Engineer: The target is NADH dehydrogenase subunit E from Rhodobacterales.

Target sequence: MRKTMMMAVFMMGLAAPVAANPPLRDVQQIDDALYTVGLANEIRRKCPDISARFFKAISYLRALEDQARELGYSEAEIKAHLESDTEKKRLRARAADEMKAAGYKQNKQGYCALGRAEIAQKTEIGALLRVSR

Starting minibinder: EEVELTPKQQKALEKFIKYLERVMGFDDKLSKSDKRELARAVKKLDNGEDDDDEEGFDLDEFLND

Analyst: Every structure and binding outcome here is computed, not measured.

Engineer: Is the binder replacement E61A bad news for binding?

Analyst: Neither good nor bad, by prediction. In binder helix 3, neither glutamate nor alanine keeps a steady hold on the target. Binder D53 loses its salt bridges to target R53 and R133 at no apparent cost. The starting design remains the current lead.

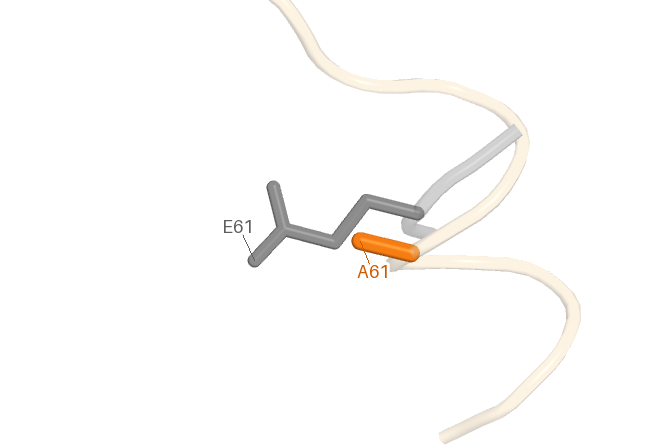
Binder E61A, with no target residue near enough to draw; close-ups show old side chains in gray, new ones in orange and target residues in blue. Only one of the repeated predictions is pictured each time, with dashes for its possible hydrogen bonds; a bond that most other predictions lack is treated as absent in the text.

Engineer: Is binding lower or higher after A41L with D50E?

Analyst: Predicted binding is essentially the same, so neither is kept. In binder helix 2, leucine rests against target F55 as alanine does, while loop position 50 has no lasting target contact with either acid.

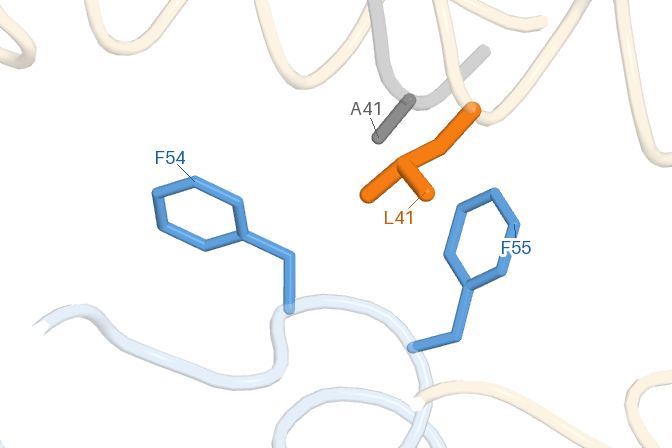
Binder A41L beside target F54 and F55.

Engineer: Gain, loss or no change from D46S?

Analyst: No change is predicted, and the current lead stays. Neither side chain at this helix 2 position engages the target. The binder's acidic loop trades contacts, with D52 replacing D53 as the partner of target R53.

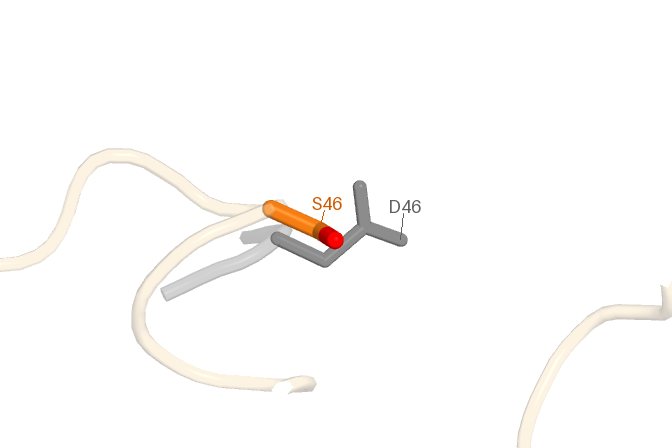
Binder D46S, with no target residue within drawing range.

Engineer: Do R22V, D28E and V42I together improve binding?

Analyst: No, they make modelled binding worse and are dropped. In binder helix 1, V22 still touches target E83 but cannot form arginine's salt bridge. Binder E28 gains a bridge to target R45, and I42 keeps valine's contact with target F55. The whole binder also shifts, and its acidic loop lets go of target R133, so no single replacement can be blamed.

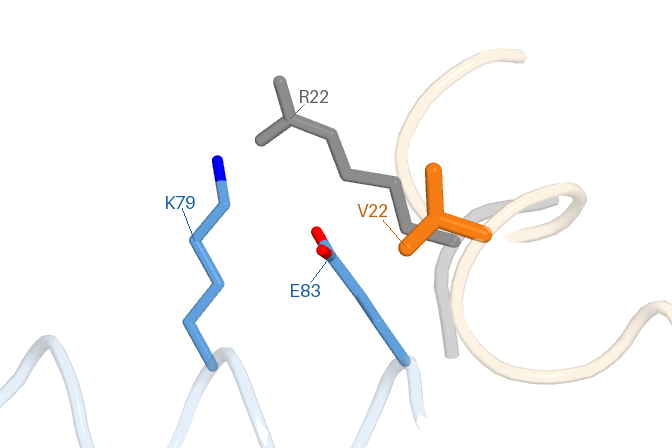
Binder R22V with target K79 and E83.

Engineer: State whether Y19R with L45E is favourable or unfavourable.

Analyst: Unfavourable in the prediction, so the current lead stands. Binder Y19, in helix 1, lies against target I58 and L61 and hydrogen-bonds to E65. Arginine pairs with E65 but leaves L61 and approaches the target's positive R62. In helix 2, L45E puts a charge against target F55. Either mismatch could contribute.

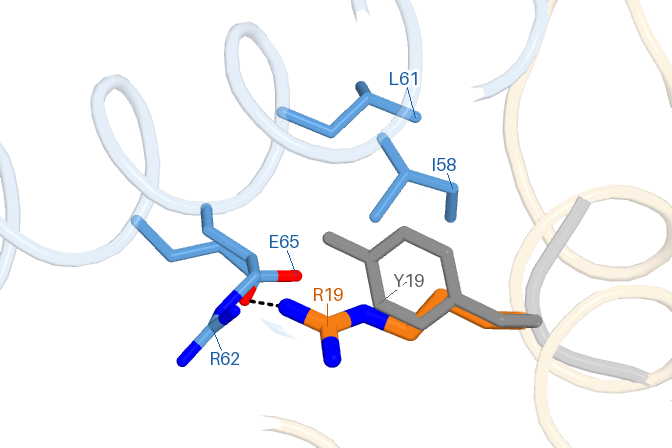
Binder Y19R among target I58, L61, R62 and E65.

Engineer: Is combining F26R, L38E and L45E bad news?

Analyst: Yes, predicted binding is far worse, and the set is discarded. In the current lead, the binder's loop residue F26 nestles among target G38, L39, E42, L91, R92 and A95, while its L38 and L45 cover target F54 and F55, respectively. The variant cannot be placed reliably, so its contacts are unknown. Charging these hydrophobic side chains plausibly makes them costly to bury.

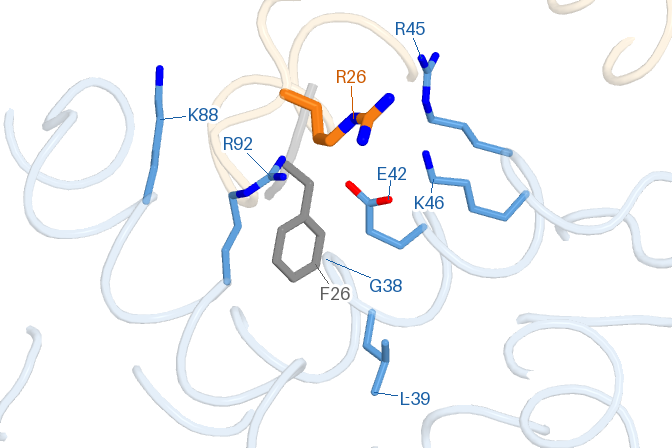
Binder F26R with target residues including G38, L39, E42 and R92.

Engineer: Is binding lower or higher after E55D?

Analyst: Neither, as computed, and it is not kept. This binder loop residue only grazes target K56, whichever length the acidic side chain has.

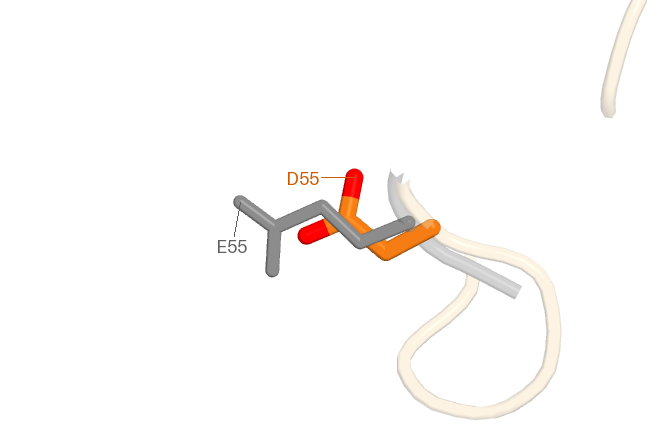
Binder E55D, with no target residue close enough to show.

Engineer: Gain, loss or no change from V23R?

Analyst: A predicted gain, and this becomes the current lead. In binder helix 1, arginine preserves valine's contacts with target L61 and L82 and adds salt bridges to target E65 and E83, while binder R22 gives up its bridge to E83. A longer side chain seems to suit this hydrophobic patch with acidic neighbours, though the round does not separate reach from charge.

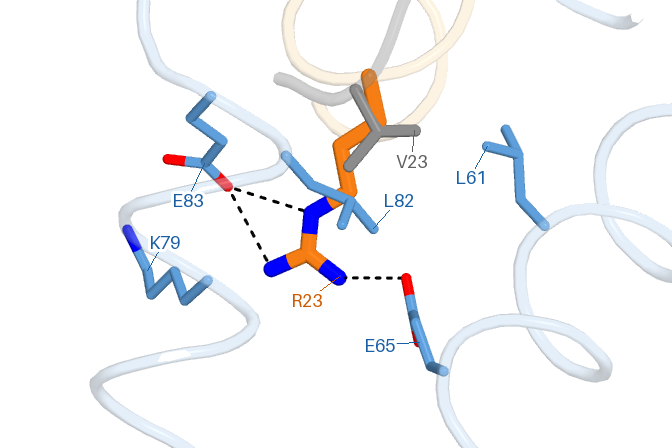
Binder V23R among target L61, E65, K79, L82 and E83.

Engineer: Do A41L, D52E and E54I improve binding?

Analyst: Yes, in the model, and all three join the current lead. Binder E52 forms a salt bridge with target R53, in place of aspartate's backbone hydrogen bond to target K56. Binder positions 41 and 54 still meet target F55, now with more hydrophobic surface. A41L is neutral alongside D50E earlier, which hints at the loop replacements, but none is isolated.

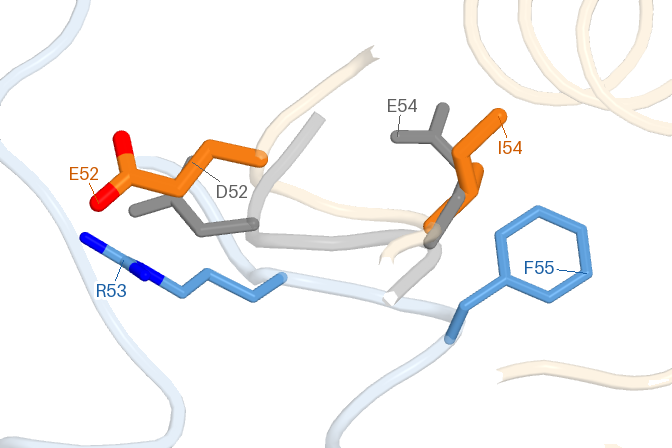
Binder E54I and D52E with target R53 and F55.

Engineer: Are R23Y, L41Q and I54M together favourable or unfavourable?

Analyst: Strongly unfavourable for predicted binding, so none is kept. Binder Y23 lies against target L61, L82 and E83 without arginine's salt bridges. Binder Q41 and M54 still touch target F55, but binder L38 loses that contact. Polar glutamine may suit the ring poorly, though the contacts do not reveal what makes the loss so large.

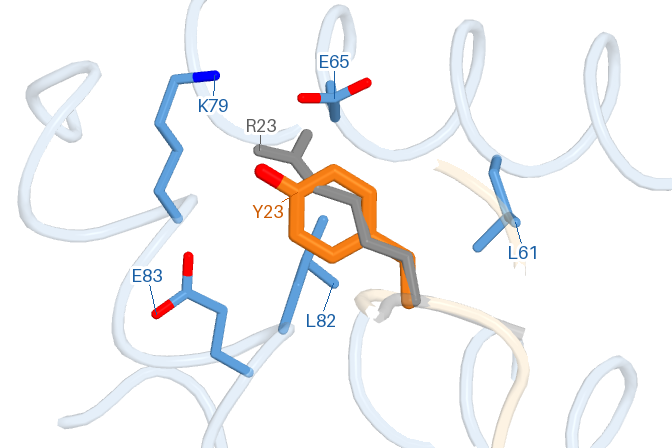
Binder R23Y with target L61, E65, L82 and E83.

Engineer: Is D34Q bad news for binding?

Analyst: Yes, binding is expected to weaken, so aspartate stays. From binder helix 2, D34 forms a salt bridge with target R44 and touches target F54. Glutamine keeps the F54 contact but offers R44 only a neutral hydrogen bond, suggesting that the negative charge matters.

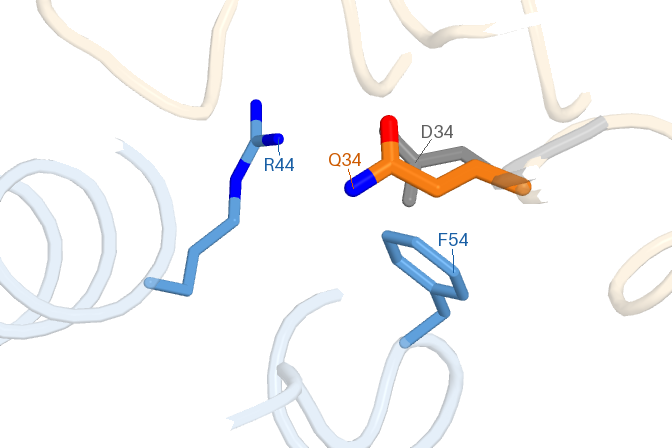
Binder D34Q beside target R44 and F54.

Engineer: Is binding lower or higher after Y19I?

Analyst: Lower, by prediction, and tyrosine is retained. Isoleucine only brushes target L61, giving up the packing against target I58 and the hydrogen bond to E65. The short, branched side chain has no hydroxyl and probably cannot span this site.

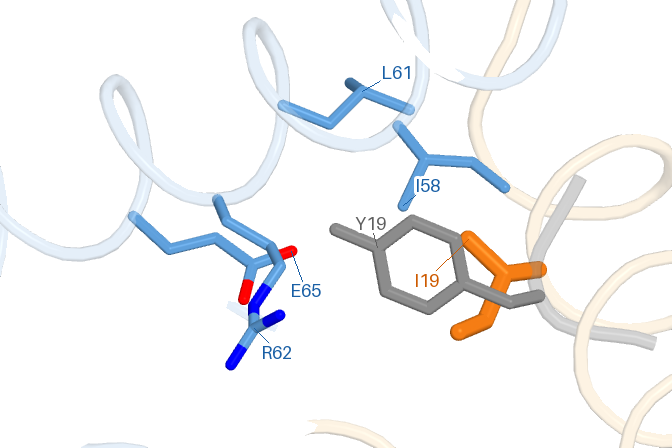
Binder Y19I with target I58, L61, R62 and E65.

Engineer: Gain, loss or no change from K29M, E37G and E55L?

Analyst: A computed loss, leaving the current lead in place. K29M exchanges a binder loop's backbone hydrogen bond to target R45 for a faint touch on target R44. E37G removes the salt bridge to target R130, and glycine may also loosen helix 2. Binder position 55 has no steady partner either way. E37G is a plausible cause, but it is not tested alone.

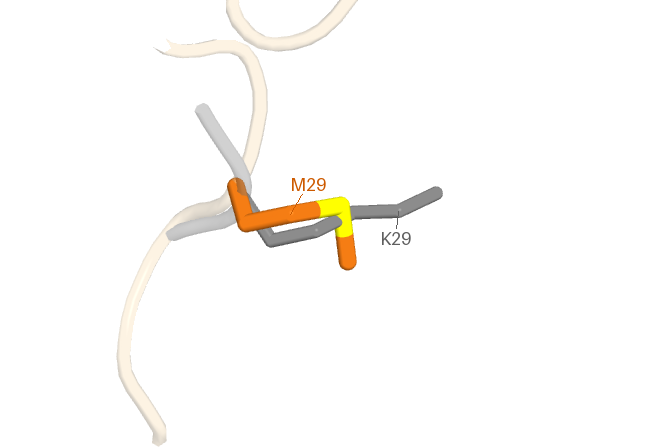
Binder K29M, with no target residue near enough to draw.

Engineer: Does E21D with D34L improve binding?

Analyst: No, modelled binding worsens, and both are dropped. Binder position 21, in helix 1, skims target K88 before and after. Binder L34 keeps the contact with target F54 but loses the bridge to target R44, and the binder's M24 and F26 rearrange their contacts. Like D34Q, this points to a preference for an acid at 34.

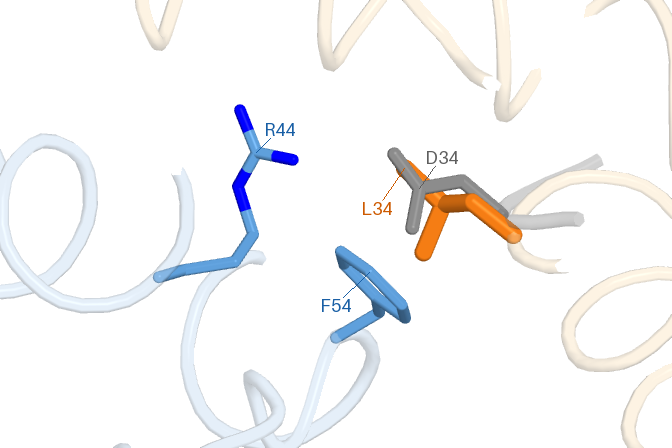
Binder D34L beside target R44 and F54.

Engineer: State whether Y19H, M24S and L38M are favourable or unfavourable together.

Analyst: Unfavourable, as predicted by the model, so the current lead holds. Histidine retains tyrosine's target partners. Binder M24, in a loop, fits against target N41, F54 and A57, whereas serine scarcely reaches the surface. Binder M38 keeps target F54 but loses F55. Reduced hydrophobic packing is a likely explanation.

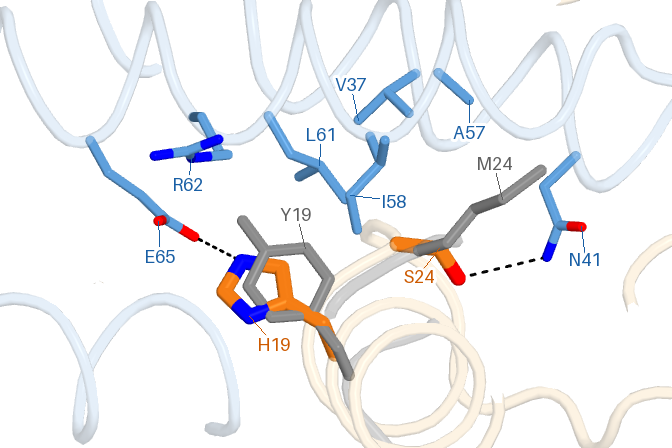
Binder M24S and Y19H with target residues including N41, A57, I58, L61 and E65.

Engineer: Is F16A with D50E bad news?

Analyst: No, it is good news for predicted binding, and both enter the current lead. In binder helix 1, alanine keeps phenylalanine's contact with target F55 but loses I58, while position 50 remains unengaged. Binder Y19 gains a hydrogen bond to the backbone of target R62, and binder V42 meets target F55. Removing the ring may let the helices settle differently. D50E shows no benefit in its earlier pairing, but the credit remains uncertain.

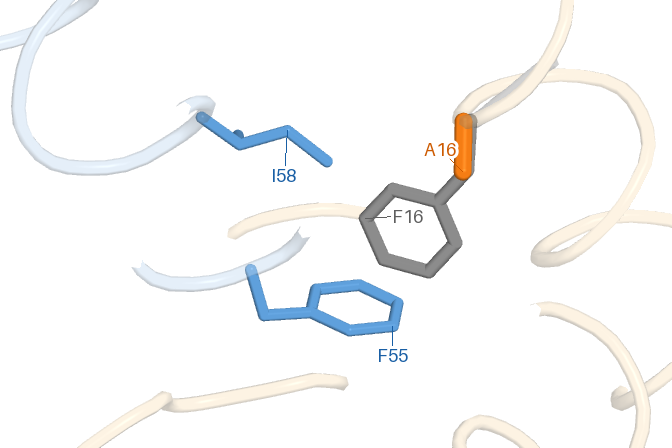
Binder F16A beside target F55 and I58.

Engineer: Is binding lower or higher after R23Y alone?

Analyst: Essentially the same in the prediction, so arginine stays. Tyrosine gives up the salt bridges to target E65 and E83 but lies against target L61, L82 and E83, and binder R22 takes over the E83 bridge. Charge at 23 therefore looks dispensable. The earlier large loss may owe more to L41Q or I54M, although that round starts from a different lead.

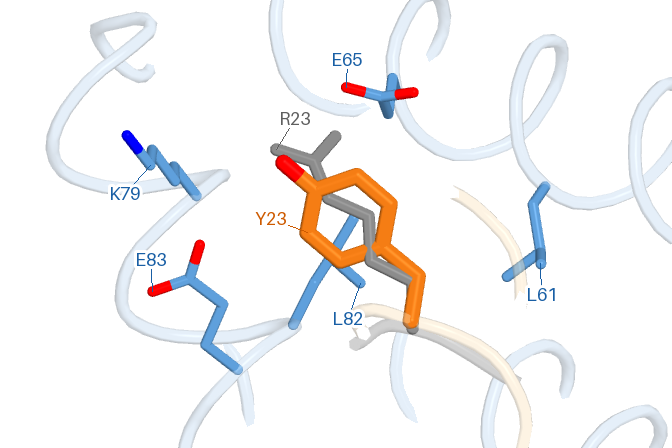
Binder R23Y among target L61, E65, K79, L82 and E83.

Engineer: Gain, loss or no change from K29R with E61D?

Analyst: No computed change, and neither is kept. Binder R29 makes a backbone hydrogen bond to target R45, which lysine lacks in the current lead. Binder D61 turns a glancing contact with target R62 into a salt bridge. Binder F26 loses its backbone hydrogen bond to target R92, so gains and losses may cancel.

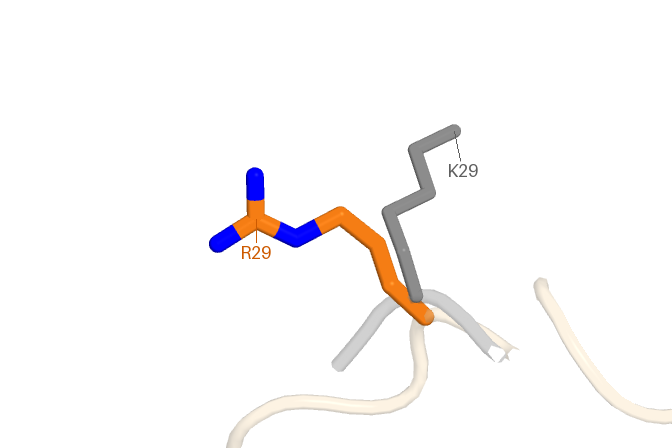
Binder K29R, with no target residue within drawing range.

Engineer: Do L38Y, D51V and E52Q improve binding?

Analyst: No, predicted binding is far worse, and they are discarded. Binder Y38 touches target F54 but loses leucine's contact with F55. In the binder loop, V51 and Q52 disengage, giving up salt bridges to target R133 and R53, respectively. Both lost charge pairing and the bulkier ring could contribute.

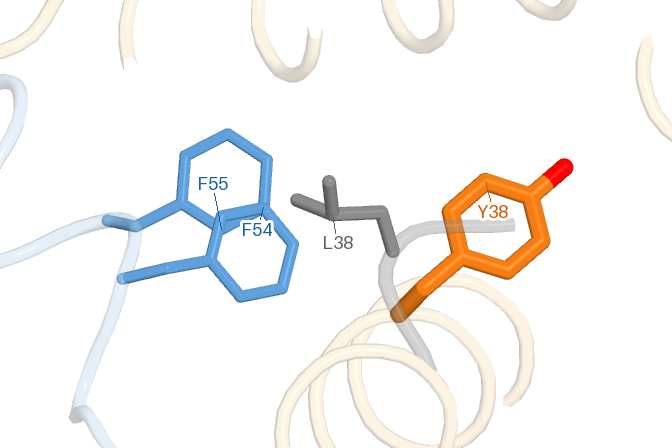
Binder L38Y beside target F54 and F55.

Engineer: Which design ranks best overall?

Analyst: The one carrying F16A, V23R, A41L, D50E, D52E and E54I. Its predicted binding is far better than the starting design's, and its interface is modelled with confidence.

Final sequence: EEVELTPKQQKALEKAIKYLERRMGFDDKLSKSDKRELARLVKKLDNGEEDEDIEGFDLDEFLND

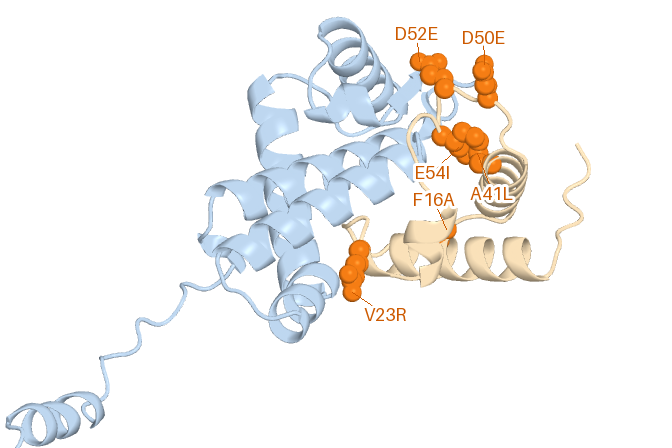
The whole final complex, with the target pale blue, the binder pale orange and side chains that differ from the start as orange spheres.

Engineer: What does this target want from a binder?

Analyst: The predictions favour hydrophobic cover for target F54, F55 and I58, supplied by binder L20, M24, L38, L41, V42, L45 and F57, with small alanine sufficient at 16. They favour tyrosine at binder 19, spanning target I58, L61 and E65, and a large side chain at 23, either arginine or tyrosine, reaching target L82 and E83. Binder F26 covers a separate patch around target L39 and L91.

Around this core, they favour acids facing the target's arginines: binder D34 with R44, E37 with R130, and loop positions 51 to 53 with R53 and R133. The evidence is most direct at binder 19, 23 and 34, while the rest relies on grouped replacements or modelled contacts. The predictions argue against neutralising those acids, putting polar or charged groups on the hydrophobic face, or shortening binder 19 and 24.